Student: What is the target?

Tutor: A leucine-rich repeat domain-containing protein from Flammeovirga. The site runs across its strands and neighbouring loops, mixing aromatic, aliphatic and charged side chains.

Student: The target sequence is MKLITLKKNLLFLGLLLISSTYSFAQEKLTMEWWNGLDQYWKGIFMSQIMWQEDDMNEEGLLRIQNLTAINASGYDDFGDERIITKLDPIATLTLLEDVDISYTRVKDLTPLKNMHHLKRLNLAYTRVNDLSPLDHSTTIHEIFLSGTRVKSLAPLANIPLQTLDLFQNKAFEDWVSLSAFESMSYLSLDETRVNDLSFLSSLKNLKELKLSYTAVEDLTPLSKIKGLTLLQIQKTKVTDLNAIKKLKKLEHLNISNTEIEEISALKKLKNLHTFYFSDSKVTDIEVLAKTVGLNELTFSNTPVTDLSPLIELPSLSILIITGSQVADVKPMEQVKPLTIMYFRDSQVSPENVEAFKKARPEVETDFF

The starting binder, a 75-residue minibinder, is MKNDARKKRIVRRRLREKVESQIGLFETLKQIFQSGLISWKQYRRLRDALLKLLKGEMSPEDYMDFVEEVLESDD

Predicted structure:
């Protein structure tokens, strides 16, 4: 108790110092304001400041007034009655930098119009479709719009956007405007309607790109994004990997559930650590002998038969080849880093399964 | 992913169900990542720790403590 109280007092003093150095007039919160809140908002505020007293007082109101982050997510830990619909209670909390209202029924962002310090905004699975209340922002770095009906980021043209998540946004259509966000490092377009990637060629700082479950076919715009470390294109129309052959910083690649047959483009990708190509048309993996950074490979349900390219990989710890045409796993017995080897429904005989398990009893298999 | 209590709770529950037996733990972790419940950096850290758990270099309790550490981190 005394240590917890000391931590609260140090946080309180720090908030007072921050408030005094910014020199703007933030409205003082009152007990009248508090008593007017609904139970959802009272619960959210008490949780955010870790309030353990039965009654609110001036100290608690000051902690709320000086919040820089608020989690008002409607996650069902508190049931449906917790789901907020309006943001009016936070309209005067102008020090907020991080606001999470995900999984709520909020639609109107007008209460956020004076949040000049806002950096991170999670709107995922809300009713929001209009970002115009934020059109004066110059500070937002991260926006999560998963499952929303937002059609465009045009209202936010002046923000230093680094993270954009449009996962399952079926309404977004203003793809060209995204080319202005040259600071972007993370972009998720999984399960969107995107197909033309020409807007990506200007996003040279992009590190992580997700395009899974889209109609994308042409990766050519990616060839200039040299810093890319993660690419996910599972369940797309891509058949040609030539565009990524010089992306030497790539660490994670997922091409599962594509019609890709050729992976020779990977030969110079020495940083490739995790590669998934399950349910693809790949047969020849000889190039993977050159991808010496590989730690994790998954190519279940492929026509691959020859594992010999993998024998000398110095870091290969995880191999998942369930449903492959592999009949001979004896070469994998010498791969000392190997920890997980799943090969059910392959062509390996029961005798050779038992031989592998005896040779490598420490390796987890899917023969339980 | 930071400050999303719903996603963190789902991750904790799914991993806790598998950590003692270790059967299907890797597939569960991979599904968590592919579902977008954790970042690539978080996945890489939890997978590396999972490999230690499978080798007996980490206990199930220590693994779940590490899961908490990773879920509270940036990125």
């Amino acid at each position: 108790m005394k240590l917890i109280t000391l931590k609260k007092n140090l946080l309180f003093l720090g908030l007072l110092l921050i408030s005094s150095t910014y020199s703007f007039a933030q409205e003082k919160l009152t007990m009248e304001w508090w008593n007017g809140l609904d139970q959802y908002w009272k619960g959210i505020f008490m949780s955010q400041i870790m309030w353990q007293e039965d009654d609110m007082n001036e100290e608690g109101l000051l902690r709320i007034q000086n919040l820089t982050a608020i989690n008002a997510s409607g996650y069902d830990d508190f049931g449906d009655e917790r789901i907020i619909t309006k943001l009016d209670p936070i309209a005067t909390l102008t020090l907020l930098e991080d606001v999470d209202i995900s999984y709520t029924r909020v639609k109107d962002l007008t209460p956020l119009k004076n949040m000049h310090h806002l950096k991170r905004l999670n709107l995922a699975y809300t009713r929001v479709n209009d970002l115009s209340p934020l059109d004066h922002s110059t500070t937002i770095h991260e926006i999560f719009l998963s499952g929303t009906r937002v059609k465009s980021l045009a209202p936010l043209a002046n923000i230093p956007l680094q993270t954009l998540d449009l996962f399952q946004n079926k309404a977004f259509e203003d793809w060209v405007s995204l080319s202005a966000f040259e600071s972007m490092s993370y972009l998720s377009l999984d399960e969107t309607r995107v197909n033309d990637l020409s807007f990506l060629s200007s996003l040279k700082n992009l590190k992580e790109l997700k395009l899974s479950y889209t109609a994308v076919e042409d990766l050519t715009p990616l060839s200039k994004i040299k810093g890319l470390t993660l690419l996910q294109i599972q369940k797309t129309k891509v058949t040609d990997l030539n565009a990524i052959k010089k992306l030497k910083k790539l660490e994670h690649l997922n091409i599962s559930n594509t019609e890709i047959e050729e992976i020779s483009a990977l030969k110079k990708l020495k940083n490739l650590h995790t590669f998934y190509f399950s349910d693809s048309k790949v047969t020849d993996i000889e190039v993977l002998a050159k991808t010496v950074g590989l730690n994790e490979l998954t190519f279940s349900n492929t026509p691959v038969t020859d594992l010999s390219p993998l024998i000398e990989l110095p870091s290969l710890s995880i191999l998942i080849i369930t449903g492959s045409q592999v009949a001979d796993v004896k070469p994998m017995e010498q791969v000392k880093p190997l920890t997980i080897m799943y090969f059910r429904d392959s062509q390996v005989s029961p005798e050779n399964v038992e031989a592998f398990k005896k040779a490598r009893p420490e390796v987890e298999t899917d023969f339980f | 992913m930071k400050n999303d209590a719903r996603k963190k709770r789902i991750v904790r529950r799914r991993l806790r169900e598998k950590v003692e037996s270790q059967i299907g733990l890797f597939e569960t972790l991979k599904q968590i990542f592919q579902s977008g419940l954790i970042s690539w950096k978080q996945y890489r850290r939890l997978r590396d720790a999972l490999l230690k758990l499978l080798k007996g270099e980490m206990s199930p309790e220590d693994y779940m403590d590490f899961v908490e550490e990773v879920l509270e981190s940036d990125d």

How do they meet?

Tutor: All structures and outcomes here are computed predictions, not measurements. The binder's second and third helices make most of the contacts, while its first reaches the target's Tyr75 and Tyr103.

Student: What does R9I+Y43Q do to the binder?

Tutor: Computed binding goes down, and no reliable pose emerges. Binder Arg9 only grazed target Asp76 and Asp77, but Tyr43 hydrogen-bonded to target Tyr276 and Glu296. The shorter glutamine may not reach them.

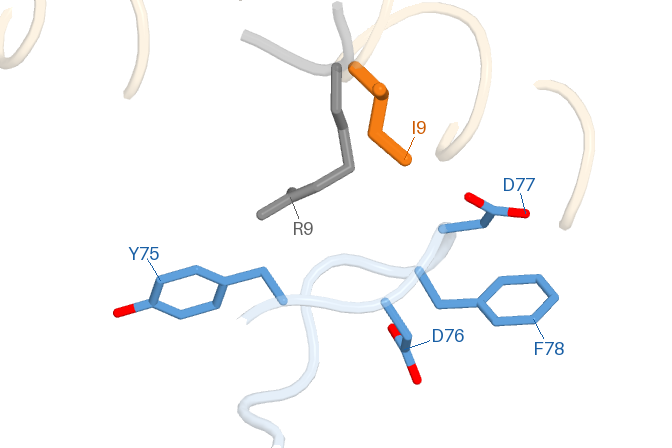
R9I near target Tyr75 to Phe78, with old side chains gray, new ones orange and target residues blue. Here and below, any dashes link polar atoms that lie close in one sampled model; some don't hold up in repeat predictions, and the text doesn't count them.

Student: And R6M+R47L?

Tutor: It is a poorer predicted binder than the start, with no dependable placement. Binder Arg6 hydrogen-bonded to target Tyr103, while Arg47 bonded to His273 and Thr274 and formed a salt bridge with Glu296. Neither hydrophobic replacement can supply those bonds.

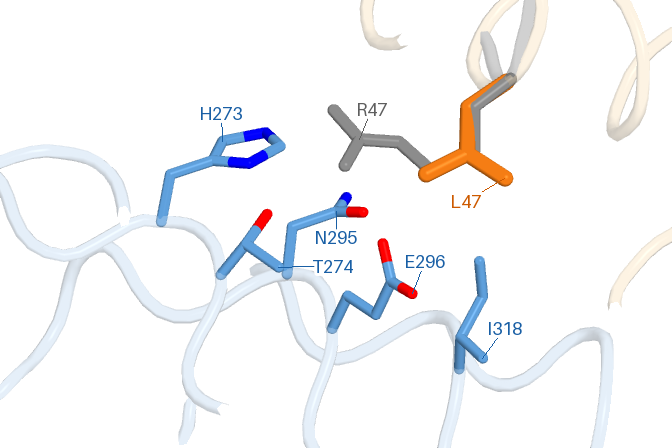
R47L laid onto the earlier pose, near target His273, Thr274 and Glu296.

Student: What about R9K+L50M?

Tutor: A predicted loss, and the pose is uncertain. Both mutations are conservative, and binder Arg9 and Leu50 only brushed the target, so the contacts don't explain it.

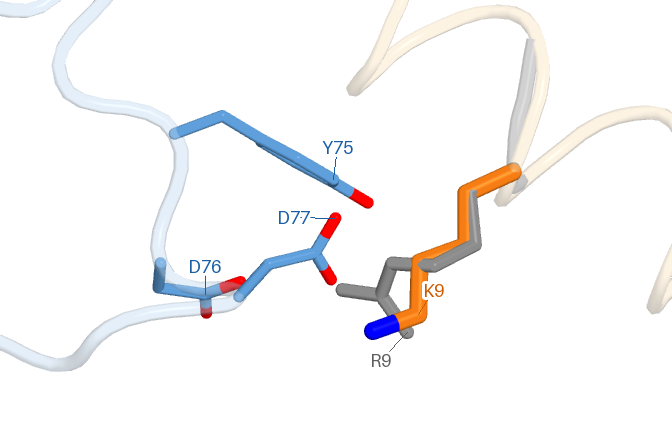
R9K laid onto the earlier pose, near target Tyr75, Asp76 and Asp77.

Student: F26L+R47V?

Tutor: It is less likely to bind, by the model, which cannot place it confidently. In helix 2, binder Phe26 lay against target Glu296, Ile318, Ile320 and Ile340. Leucine offers that largely greasy patch less surface, and valine cannot keep Arg47's salt bridge; either could matter.

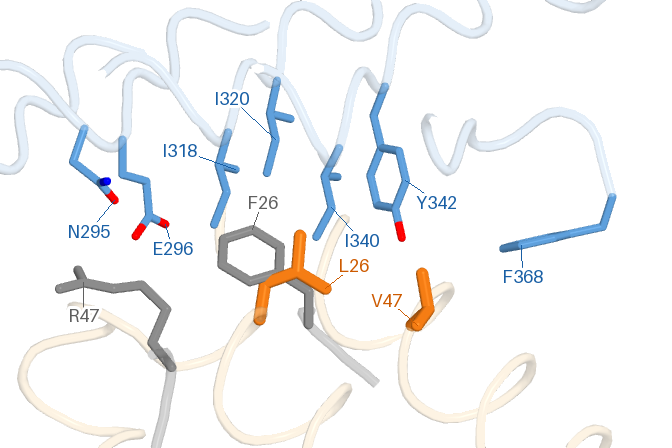
F26L and R47V near target Glu296, Ile318, Ile320 and Ile340.

Student: How does D4F+I23E fare?

Tutor: It brings a large predicted gain and becomes the running best. In the binder's opening loop, Asp4 hardly touched target Tyr103, whereas Phe4 rests against Asp100, Arg120, Asn122 and Phe144. Position 23 makes no stable contact either way, and binder Tyr43 loses its bond to Tyr276. The ring's new packing is the likelier cause, though the mutations arrive together.

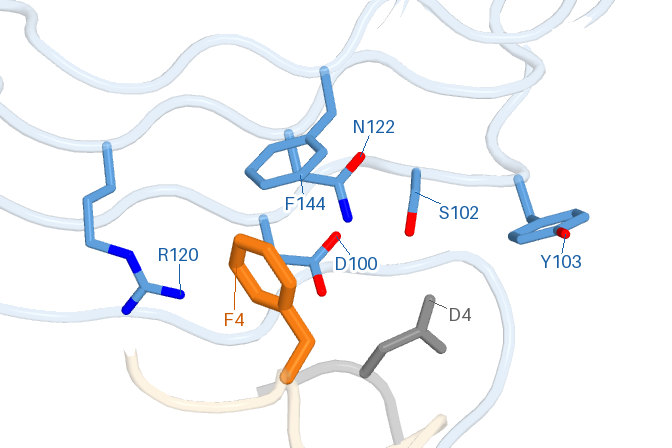
D4F among target Asp100, Arg120, Asn122 and Phe144.

Student: Building on that, F4W+R47T?

Tutor: Computed binding falls sharply. The pose shifts, and binder Trp4 retains only target Arg120, perhaps being too bulky. In helix 3, Thr47 just skims target Ile318, giving up arginine's bonds to Thr274 and Glu296.

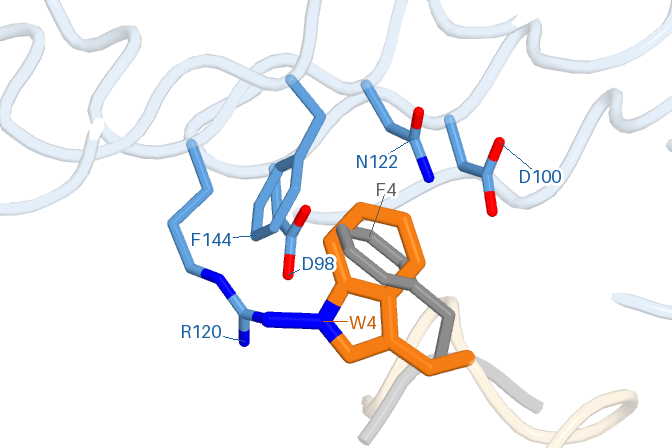
F4W near target Asp100, Arg120, Asn122 and Phe144.

Student: Q34I+L51F?

Tutor: The pair is predicted to be harmful. Binder Ile34 gains packing against target Tyr276, and Phe51 meets Ser317, Ile318 and Thr339 as leucine did. However, binder Leu54 and Lys55 leave Thr339, so the larger ring may prop that end of helix 3 away.

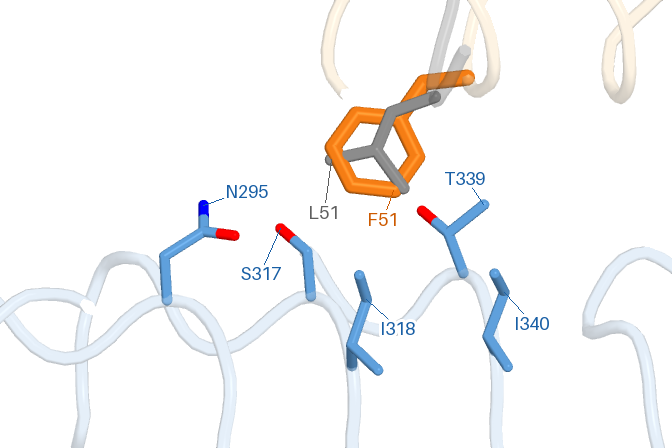
L51F beside target Ser317, Ile318 and Thr339.

Student: What happens with F26P+Y43R?

Tutor: A large predicted loss, without a trustworthy pose. Proline removes the binder's ring from the target's isoleucine patch and may distort helix 2. Arginine also replaces Tyr43, which hydrogen-bonded to target Glu296.

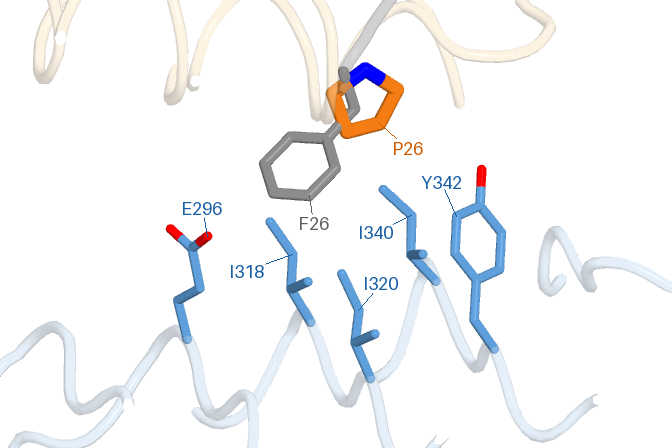
F26P near target Ile318, Ile320 and Ile340.

Student: And R9F+W40Q?

Tutor: It is far less likely to bind, by the model, and its position is unresolved. Binder Arg9 only skirted the target's Tyr75 to Gly79 loop, but Trp40, in helix 3, covered Leu230, Glu251, His252 and Thr274. Glutamine probably cannot replace that broad face.

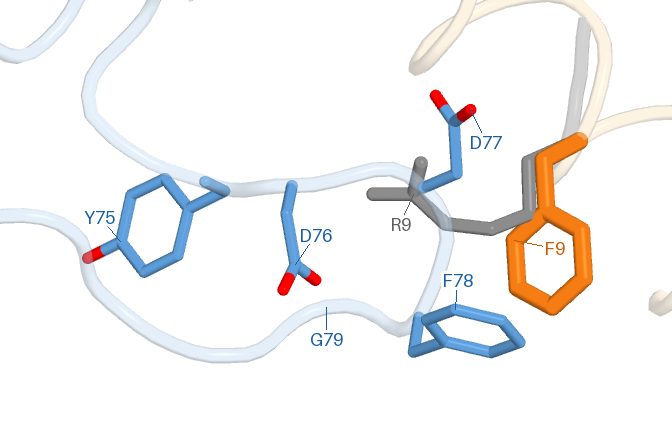
R9F laid onto the earlier pose, near target Tyr75 to Gly79.

Student: K30Q+W40Y?

Tutor: Computed binding goes up, making this the running best. Binder Gln30 keeps lysine's contacts with target Tyr276 and Thr298 and adds a hydrogen bond to Glu296. Tyr40 covers the same residues as tryptophan, hydrogen-bonding to Thr274 and the backbone of Glu251. Binder Arg47 also gains a bond to target Asn295. This richer polar network plausibly helps, but neither mutation can take sole credit.

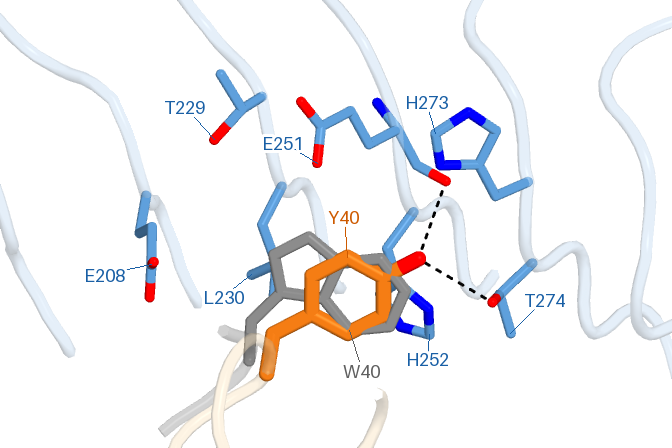
W40Y among target Leu230, Glu251, His252 and Thr274.

Student: From there, R9V+Y40W?

Tutor: It is a poorer predicted binder. Binder Trp40 packs as before but lacks tyrosine's bonds to target Thr274 and the Glu251 backbone, and Arg47 lets go of Asn295. That suggests tyrosine fits better, although Val9 also gives up arginine's packing against target Gly79.

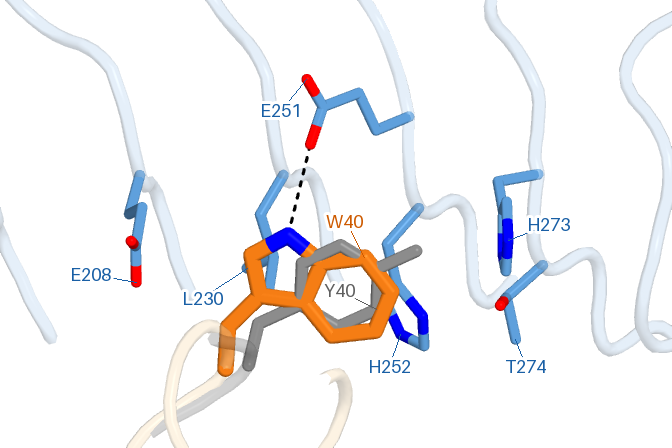
Y40W beside target Glu251, His252 and Thr274.

Student: What about K2R+F4Y?

Tutor: Together they are predicted to be harmless but no help, so the running best stays. Binder Tyr4 has no lasting contact, while Arg2 lies against target Phe144, close to the like charge of Arg120. Binder Glu23 also picks up target Phe368. These new contacts may offset losing Phe4's.

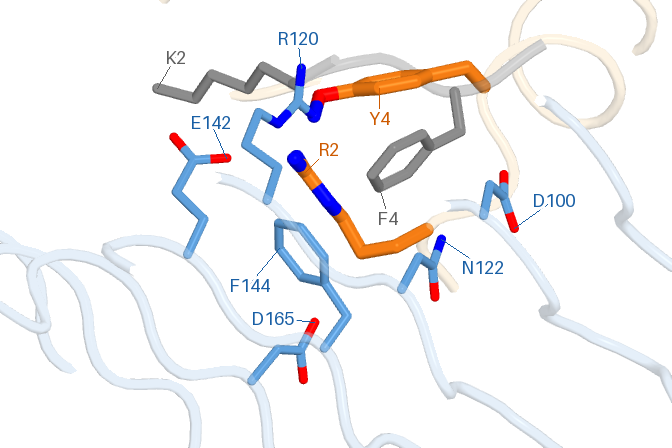
F4Y and K2R near target Asp100, Arg120 and Phe144.

Student: F4Q+Y40I?

Tutor: Computed binding drops steeply. Binder Gln4 makes none of phenylalanine's contacts, and Ile40 keeps only target Leu230 and His252, with no hydrogen bonds. Since the previous round tolerated losing position 4's contacts, I suspect position 40, without being able to separate them.

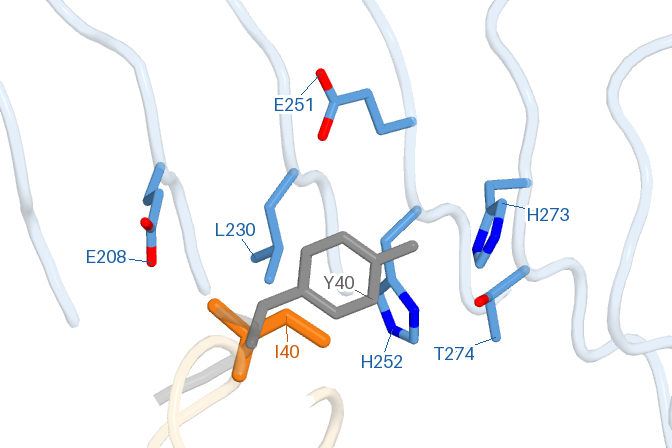
Y40I near target Leu230, Glu251, His252 and Thr274.

Student: Y43F+L51I?

Tutor: A predicted loss. Without the hydroxyl, binder Phe43 cannot hydrogen-bond to target Tyr276 and Glu296. Ile51 keeps Thr339 but loses Ile318 and Ile340, suggesting that the position of leucine's branch matters. Binder Arg47 also loses its bond to Thr274.

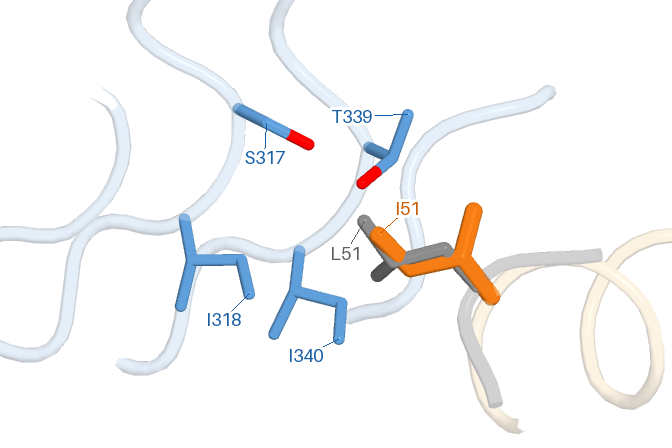
L51I near target Ile318, Thr339 and Ile340.

Student: And F26P+F33R?

Tutor: The pair is predicted to be very harmful, and no convincing pose remains. Helix 2 loses two rings: Phe26 from the target's isoleucines, and Phe33 from its Leu230, His252 and Tyr276. Proline's backbone strain and arginine's charge could both contribute.

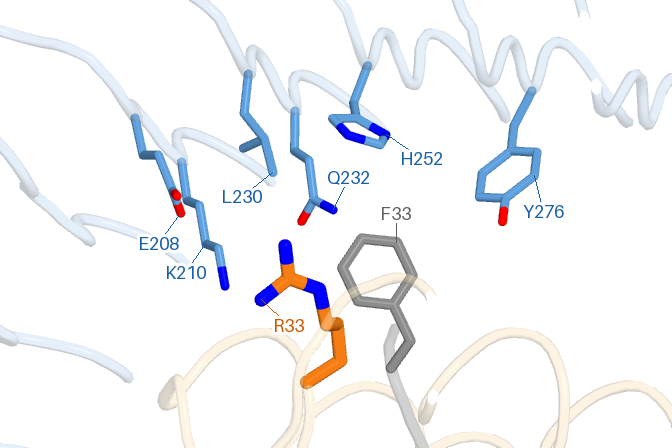
F33R near target Leu230, His252 and Tyr276.

Student: Which design is best overall?

Tutor: The one carrying D4F+I23E+K30Q+W40Y. It is a far better predicted binder than the start, with a confidently modelled interface.

Its sequence is MKNFARKKRIVRRRLREKVESQEGLFETLQQIFQSGLISYKQYRRLRDALLKLLKGEMSPEDYMDFVEEVLESDD

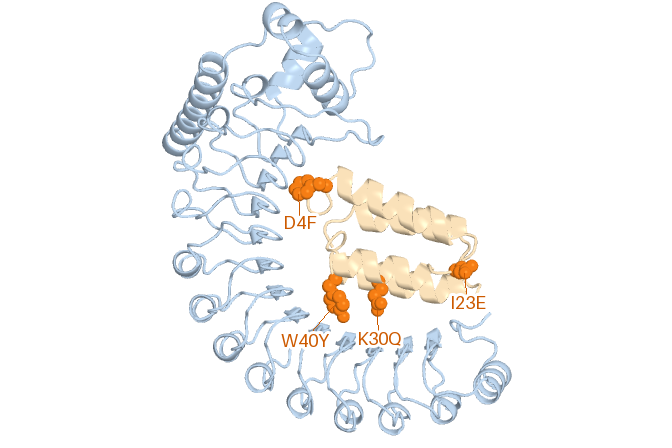
The final complex, with the target pale blue, the binder pale orange and the changed side chains as orange spheres.

Student: So what does this target want from a binder?

Tutor: Every mutation came paired, so single-position lessons are inferences. The predictions favor binder phenylalanines at 26, against the target's three isoleucines, and at 33, against Leu230, His252 and Tyr276. Leucine suits 51, beside target Ile318 and Ile340. Phenylalanine at 4 adds a patch around target Phe144, though K2R+F4Y does about as well.

They also favor binder Gln30, Tyr43 and Arg47 bonding to target Glu296, and Tyr40 combining a flat ring with hydrogen bonds to Glu251 and Thr274. They disfavor proline at 26, nonaromatic residues at 40, and losing Tyr43's hydroxyl or Arg47's charge. Even lightly touching Arg9 deserves caution, since every pair replacing it lowers computed binding.